Learning from substitutions in a nanobody against a thiamine-binding protein

The target is a thiamine-binding protein from Chloroflexota.

Target sequence, numbered from 1 along the chain: MDPNRTVNIGIQVLPLTEEALPIIERAIATLQANAQLNSDLTVEVGPLETTIEGPFEAAFDAAKAAHLACIEAGADHVVTFIKIADGAGGSMTIEEKTARYRE

Starting nanobody, numbered the same way: QVQLQESGGGLVQAGSSLRLACAATGSTSNIEVMGWYRQAPGKQRGMVAIIKKNGGTNYADSVKGRFTISRDNAKNTVYLQMNSLKPEDTATYYCHARDVTRYGNFYIADAYWGQGTQVTVSS

Backbone model:
Amino acid sequence: MDPNRTVNIGIQVLPLTEEALPIIERAIATLQANAQLNSDLTVEVGPLETTIEGPFEAAFDAAKAAHLACIEAGADHVVTFIKIADGAGGSMTIEEKTARYRE
Amino acid sequence: QVQLQESGGGLVQAGSSLRLACAATGSTSNIEVMGWYRQAPGKQRGMVAIIKKNGGTNYADSVKGRFTISRDNAKNTVYLQMNSLKPEDTATYYCHARDVTRYGNFYIADAYWGQGTQVTVSS
Repeated sequence: MDPNRTVNIGIQVLPLTEEALPIIERAIATLQANAQLNSDLTVEVGPLETTIEGPFEAAFDAAKAAHLACIEAGADHVVTFIKIADGAGGSMTIEEKTARYRE
Repeated sequence: QVQLQESGGGLVQAGSSLRLACAATGSTSNIEVMGWYRQAPGKQRGMVAIIKKNGGTNYADSVKGRFTISRDNAKNTVYLQMNSLKPEDTATYYCHARDVTRYGNFYIADAYWGQGTQVTVSS
């Protein structure tokens, strides 16, 4: 198994607190900062979730950072949904997954 | 905790130059990334240029070769030198900063935005 294989991680943070939107924005800012500072990561903010593409460990660390950013921002409770698309040779890139539906 | 103040916008003719500046104040010691985004009416805000504390830069393709970003870390100020301006560059330009706190192999961050400065390029 290639330890540097590229995976896709879908993440959605759900802060269970009164003012959730600023906390979600901090989680998104955190994901974007990890991609800005690590050229191996690509982050795409979608309408329902954010997709992180890159080497498994770095991508999963970025997902952890988004969850922790909610706690640091003061969320009383956070539920975080993480989906990992993975395989022995890695996952299709965001571009590869979406290009065929955009004719 | 971080406030950003832009300056240097204005109305110029096509082919002219402008220099934008943005000063960061407040809790600025952890600002890792500074840069500029722009938004024309009816469009989404898009990246123009960013610069890391170590000097690494990234530019939008539409401005490469015409715009230069630079940073004075001692003053917490980022500059955007805009040369060969085109009417398509007309937009509100927003200063952007990200601070970071490192946790092992990853970062937690906030993003900050200025109020915006208008750049209008007439033909």

Nothing here was tested at the bench: the structures, and every verdict on binding, are computed predictions.

The first step is I108M, in the binder's CDR3. The starting design is the reference, and in it I108 lies against the target's L68 and A69, two helix residues. What happens when a branched hydrophobic side chain gives way to a longer, more flexible one?

Result: the predicted effect is negative, so I108 stays. The model cannot place M108 with any certainty, and the contact with L68 and A69 is no longer dependable. A likely reason is methionine's flexibility, which makes it harder to settle on a small hydrophobic patch.

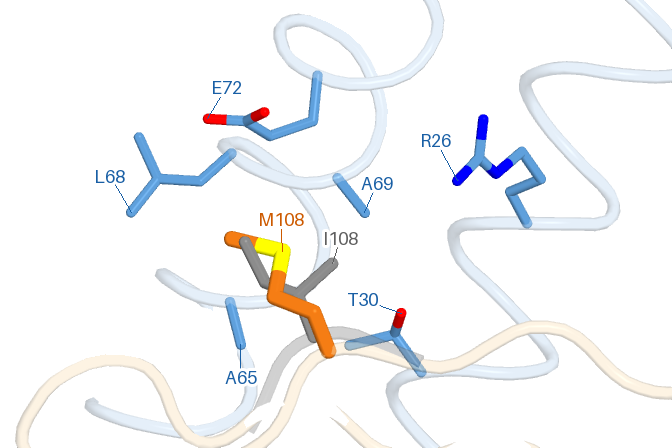
I108M, with the old side chain in gray, the new one in orange and the target's R26, T30, A65, L68, A69 and E72 in blue. These views use one predicted model apiece and draw its polar contacts as dashes; a bond that most other predictions lack is treated as absent in the text.

Now two substitutions go in together, V33A in CDR1 and I108S in CDR3. In the reference, V33 has only a marginal contact with the target's Q36 and L37, while I108 covers L68 and A69. Can the binder spare hydrophobic bulk at both places?

Result: the pair ranks worse than the reference and is dropped. Neither A33 nor S108 takes up a dependable position against the target. Both new side chains are smaller, and serine is also polar, so lost hydrophobic contact probably contributes. The pair cannot say which substitution costs more.

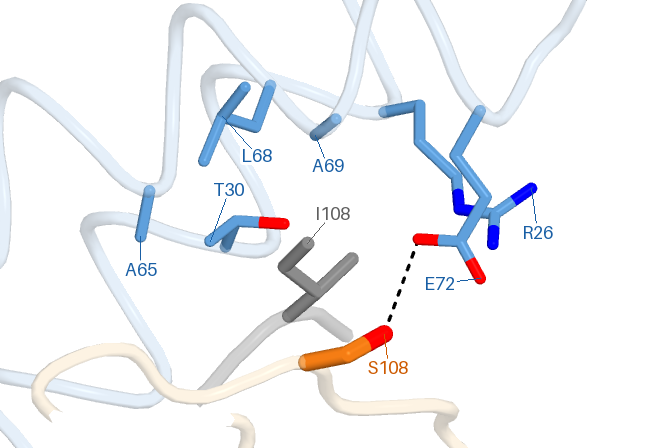
I108S, from the step that also carries V33A, near the target's R26, T30, A65, L68, A69 and E72.

The next step pairs D99S with A111E, both in CDR3. D99 makes no lasting contact with the target, and A111 only grazes the target's A29. One substitution removes a negative charge and the other adds one. What does the exchange do?

Result: the modelled interface improves greatly, and S99 and E111 both enter the reference. E111 now rests on A29, while S99 still touches nothing on the target. Elsewhere, V100 reaches the target's L37 and the backbone of A109 hydrogen-bonds to R26. R98 gains contact with A29 but gives up its hydrogen bonds to Q36 and to the backbone of A29, and its contact with A33. Glutamate's greater length plausibly explains the firmer contact at A29, but the overall gain belongs to the pair.

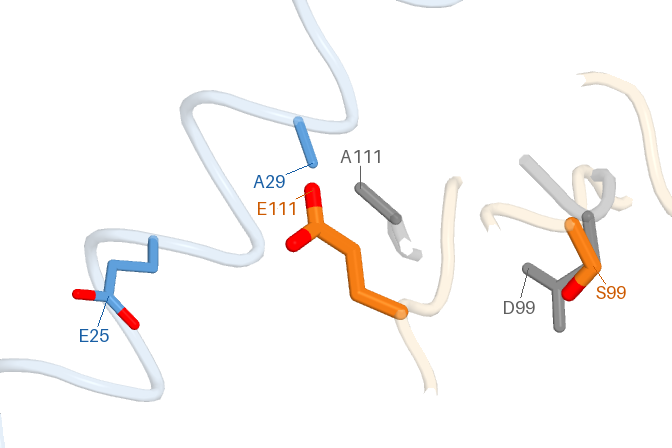
A111E and D99S, with the target's E25 and A29.

K52T moves to CDR2. In the new reference, K52 makes only a slight contact with the target's Q36. Does it matter if a long, positively charged side chain becomes a short, neutral one?

Result: the predicted effect is neutral, and K52 is kept. T52 has the same slight contact with Q36. Since lysine has little contact here to lose, the indifference is perhaps unsurprising.

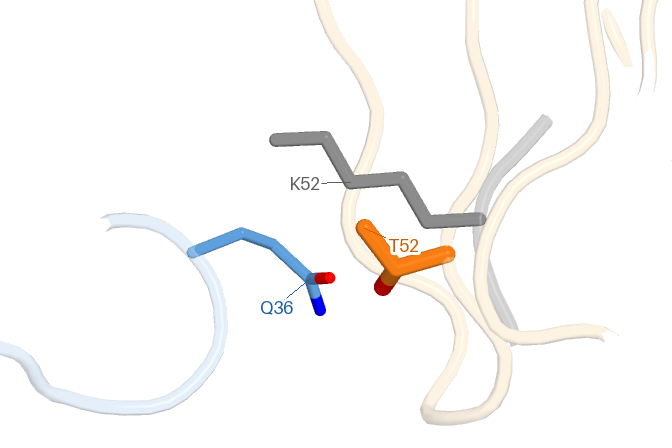
K52T, beside the target's Q36.

F106Y adds a single hydroxyl group to an aromatic ring in CDR3. F106 covers the target's D61, K64, A65 and L68, a surface that mixes charged and hydrophobic residues. Does the extra polar group help, hurt or pass unnoticed?

Result: it passes almost unnoticed. The substitution ranks level with the reference, which keeps F106. Y106 touches the same four target residues, which suggests that the shared aromatic ring does most of the work.

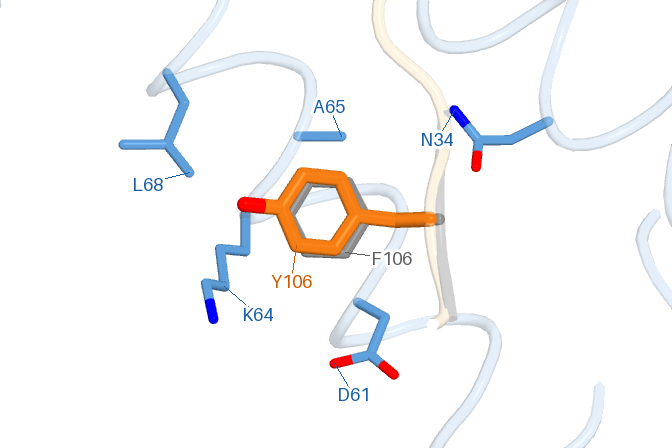
F106Y, with the target's N34, D61, K64, A65 and L68.

Y107I tests the neighbouring CDR3 position. Y107 lies against the target's N34 and L37, and its backbone also hydrogen-bonds to N34. Isoleucine is hydrophobic but has no ring. Is hydrophobic character enough here?

Result: the substitution is predicted to destabilize the complex strongly, and Y107 remains. I107 has no reliable placement, so neither the side-chain contacts nor the backbone hydrogen bond can be counted on. The likely inference is that this spot needs the broad tyrosine side chain, not just a hydrophobic one.

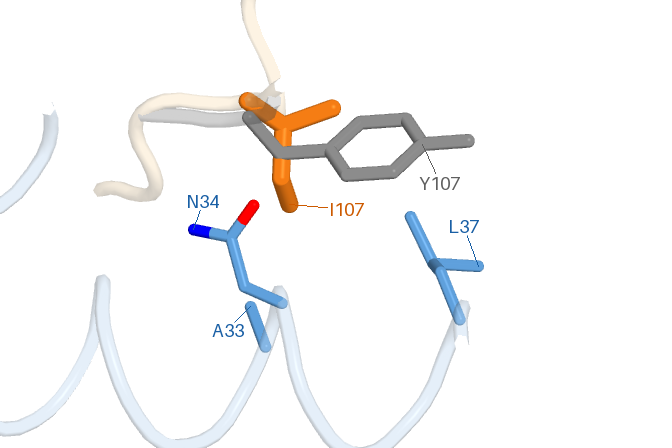
Y107I, with the target's A33, N34 and L37.

What if the same position becomes polar instead? Y107Q replaces the tyrosine, with its contacts to the target's N34 and L37, by a flexible side chain that can form hydrogen bonds.

Result: the predicted effect is again negative, though less severe than with isoleucine, and Y107 stays. Q107 does find partners: its side chain hydrogen-bonds to the backbone of A33 and touches A33 and L37, and its own backbone keeps the hydrogen bond to N34. R102 also gains contact with L37, while V100 loses it. An added hydrogen bond apparently does not make up for the missing aromatic ring.

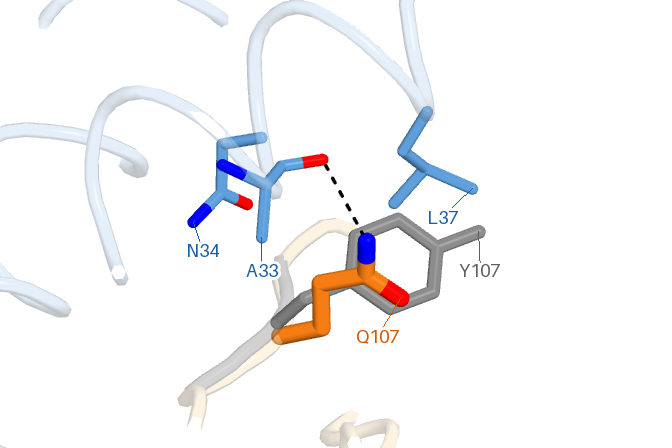
Y107Q, with the target's A33, N34 and L37.

Y103S trims another CDR3 tyrosine. In the reference, Y103 has only a faint contact with the target's E72. Can so small a contribution be given up?

Result: the substitution ranks worse, and Y103 is retained. S103 has no lasting contact with the target, and I108 loses its contact with L68. Serine is probably too short to do tyrosine's job at E72, although the change at I108 may matter as well.

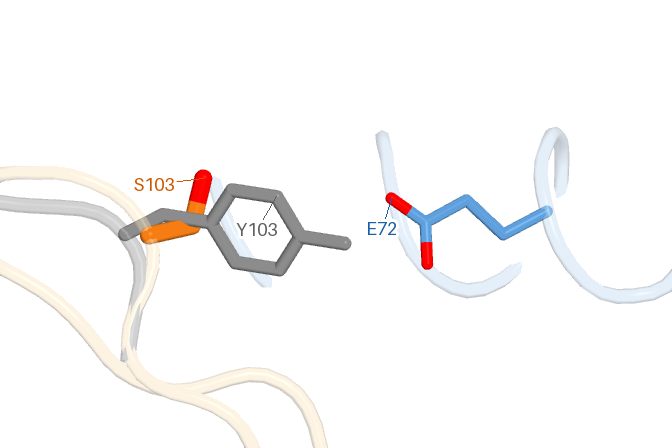
Y103S, beside the target's E72.

R98N shortens a CDR3 side chain and removes its positive charge. R98 rests on the target's A29 and hydrogen-bonds to Q32. What is gained or lost when arginine becomes asparagine?

Result: the substitution is predicted to stabilize the complex, and N98 enters the reference. N98 hydrogen-bonds to Q36 instead. Around it, V33 and K52 now lie against L37, and I50 against Q36, while A109 loses its backbone hydrogen bond to R26 and its contact with A29. The gain may owe more to these new CDR1 and CDR2 contacts than to the single hydrogen bond from N98.

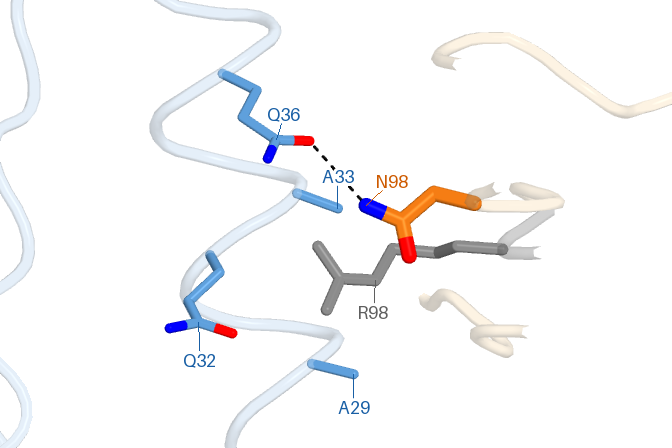
R98N, with the target's A29, Q32, A33 and Q36.

Two substitutions come next, E32I in CDR1 and A109G in CDR3. E32 lies against the target's L37, and the backbone of A109 hydrogen-bonds to T30. Does a hydrophobic residue suit L37 better, and does the loop tolerate glycine?

Result: together they rank far worse, and neither is kept. The local contacts look healthy: I32 touches A33 and L37, the backbone of G109 hydrogen-bonds to both R26 and T30, and D110 gains contact with R26. But V33 and K52 lose L37, and I50 loses Q36. Those losses may explain the outcome, though the pair does not show which substitution causes them.

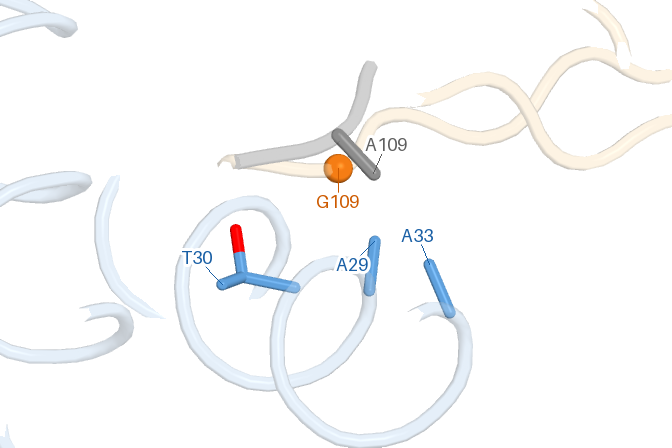
A109G, from the step that also carries E32I, near the target's A29, T30 and A33.

Y107R returns to the tyrosine that covers the target's N34 and L37. Arginine is long and positively charged. Can length stand in for the ring?

Result: the modelled interface deteriorates, so Y107 stays. R107 keeps the backbone hydrogen bond to N34, but its side chain no longer lies on N34 or L37. N98 picks up contact with A33, evidently without making good the loss. Charge and flexibility are a likely handicap beside the hydrophobic L37.

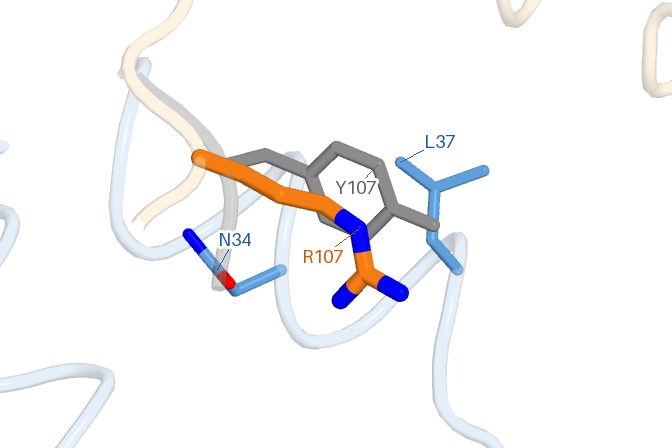
Y107R, with the target's N34 and L37.

N98F revisits the position that last changed from arginine. N98 has one hydrogen bond, to the target's Q36. What does a large aromatic ring do in its place?

Result: the predicted effect is positive, and F98 enters the reference. The hydrogen bond goes, but F98 spreads over A29, Q32, A33 and Q36. The likely reason is size: a broad ring can cover the small alanines and the nonpolar parts of the glutamines together.

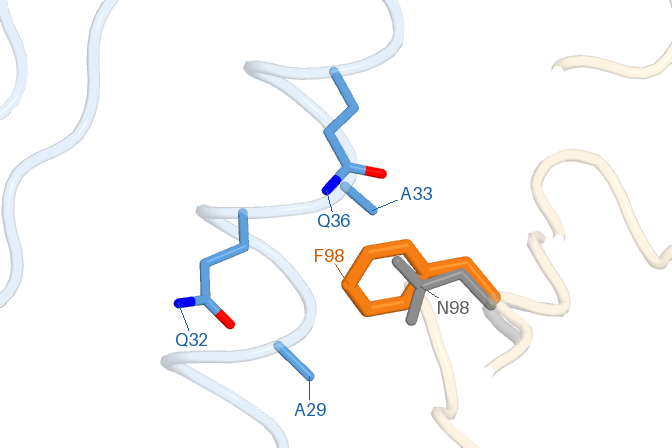
N98F, with the target's A29, Q32, A33 and Q36.

Y103H swaps one ring for another in CDR3. In this reference, Y103 hydrogen-bonds to the target's E72. Will histidine serve as well?

Result: it ranks about even with the reference, which keeps Y103. H103 also hydrogen-bonds to E72. Both side chains are aromatic and able to form hydrogen bonds, which probably accounts for the tie.

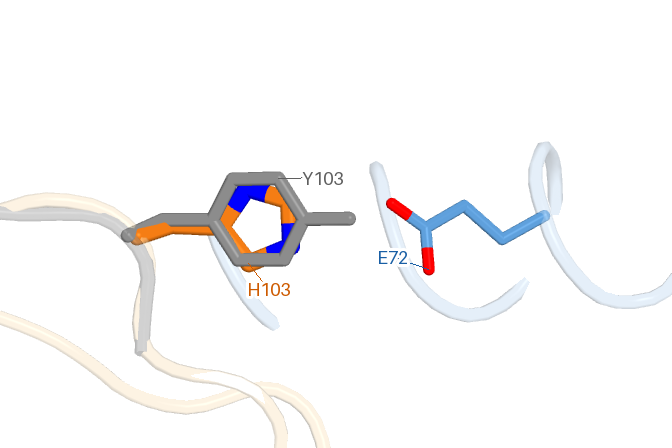
Y103H, beside the target's E72.

F98L and E111A are made together in CDR3. F98 covers the target's A29, Q32, A33 and Q36, and E111 rests on A29. How much survives when both side chains shrink?

Result: the pair is predicted to destabilize the complex strongly, and both originals stay. L98 keeps A29 and A33 but loses both glutamines, and A111 hardly reaches A29. New contacts from V100 to L37 and from D110 to R26 do not rescue it. Reduced coverage is a reasonable explanation, with the blame unassigned between the two.

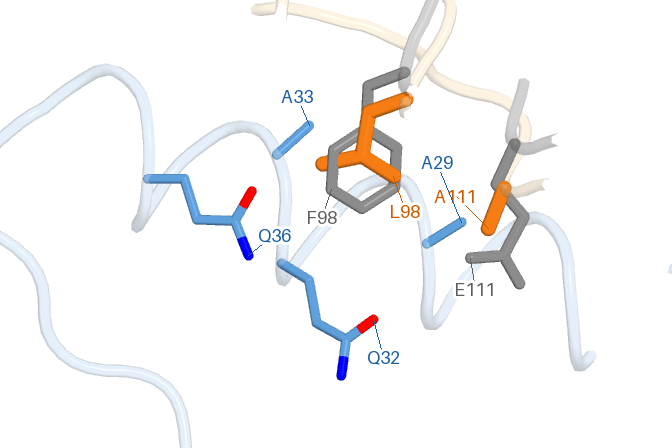
F98L and E111A, with the target's A29, Q32, A33 and Q36.

K52S returns to CDR2, where K52 now lies against the target's L37. Threonine made no difference here in an earlier reference. Does serine, also short and neutral, do the same in this one?

Result: no, it ranks far worse, and K52 stays. S52 has no dependable position at the interface. Serine is probably too short to replace lysine's contact with L37, a contact that was absent when threonine was tried.

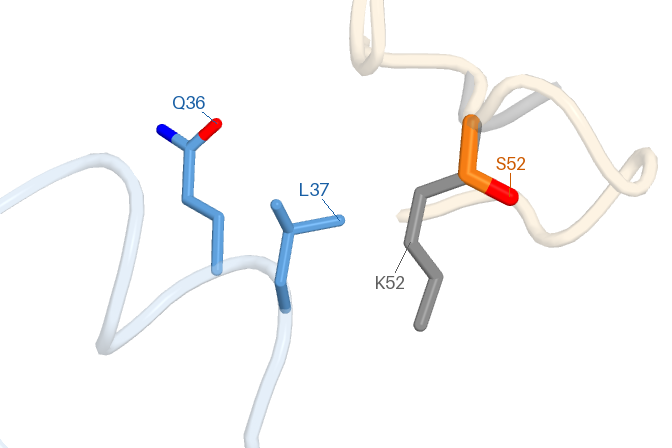
K52S, laid onto the earlier design's pose, with the target's Q36 and L37.

T101V changes a CDR3 residue that has no lasting contact with the target. Does a more hydrophobic side chain matter at such a place?

Result: the predicted effect is negligible, and T101 is kept. V101 makes no lasting contact either. D110 gains contact with R26, with no visible benefit to the ranking.

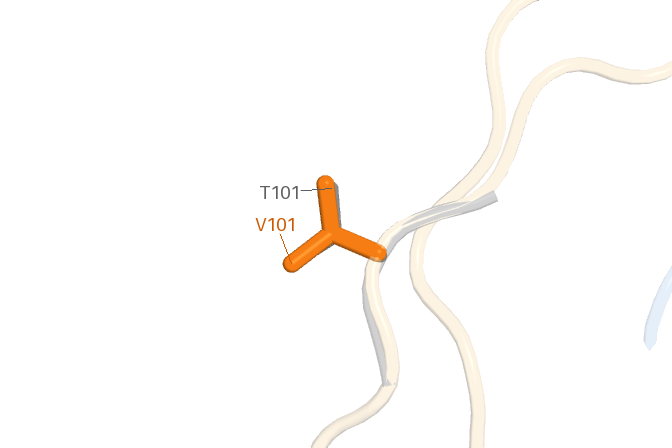
T101V, with no target residue close enough to be drawn.

F98L comes back, this time with F106Y. F98 covers the target's A29, Q32, A33 and Q36, and F106 covers D61, K64, A65 and L68. What does this combination do?

Result: the modelled interface deteriorates severely, and both phenylalanines stay. Y106 keeps all four of its contacts, whereas L98 keeps only A33. V100 gains L37, and the framework residue Y37 loses its hydrogen bond to Q36. Since F106Y alone was neutral in an earlier reference, the smaller, ringless L98 is the likelier cause, though not a proven one.

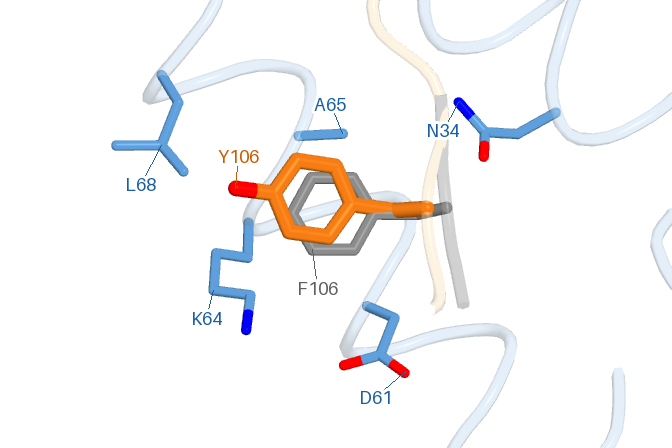
F106Y, from the step that also carries F98L, near the target's N34, D61, K64, A65 and L68.

The best design overall is therefore the one reached with N98F. It differs from the start by R98F, D99S and A111E, and is predicted to be far better than the starting design.

Final sequence: QVQLQESGGGLVQAGSSLRLACAATGSTSNIEVMGWYRQAPGKQRGMVAIIKKNGGTNYADSVKGRFTISRDNAKNTVYLQMNSLKPEDTATYYCHAFSVTRYGNFYIADEYWGQGTQVTVSS

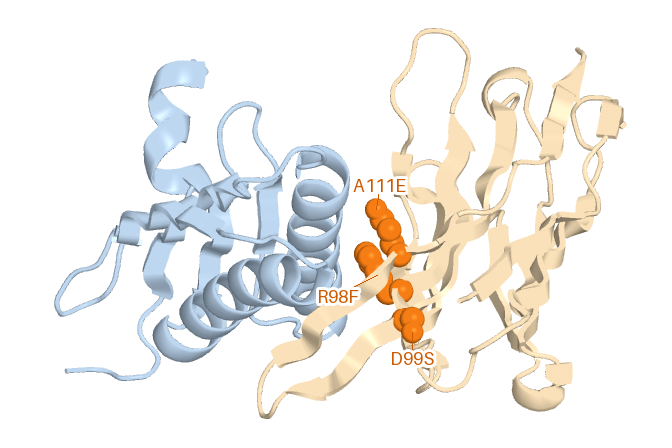
The whole final complex, with the target in pale blue, the binder in pale orange and the side chains that differ from the start as orange spheres.

What does this target want from a binder? The predictions favor a CDR3 that lays broad, mostly hydrophobic side chains over the target's helices. Position 107 asks for tyrosine against N34 and L37: isoleucine, glutamine and arginine all rank worse. Position 98 favors phenylalanine over A29, Q32, A33 and Q36. Asparagine improves on arginine there, phenylalanine improves on asparagine, and leucine appears only in pairs that fare badly. Position 106 needs an aromatic ring for D61, K64, A65 and L68, and phenylalanine or tyrosine will do.

Position 108 favors isoleucine on L68 and A69. Methionine ranks worse, as does serine, though serine was tried only alongside V33A. Position 103 wants a ring that can hydrogen-bond to E72, so tyrosine and histidine are level and serine falls short. At position 111, glutamate on A29 looks favorable, but it was only ever changed together with another residue. D110 forms a salt bridge with R26 in the final model and was never varied.

In CDR2, lysine at 52 is favored once it lies against L37, and the neutral result with threonine comes from a reference without that contact. E32, V33 and A109 were changed only in pairs that ranked worse, so keeping them is the cautious choice. Position 101 seems tolerant. The things to avoid are short or ringless side chains where an aromatic one covers the helices, and the assumption that one new hydrogen bond will repay lost coverage.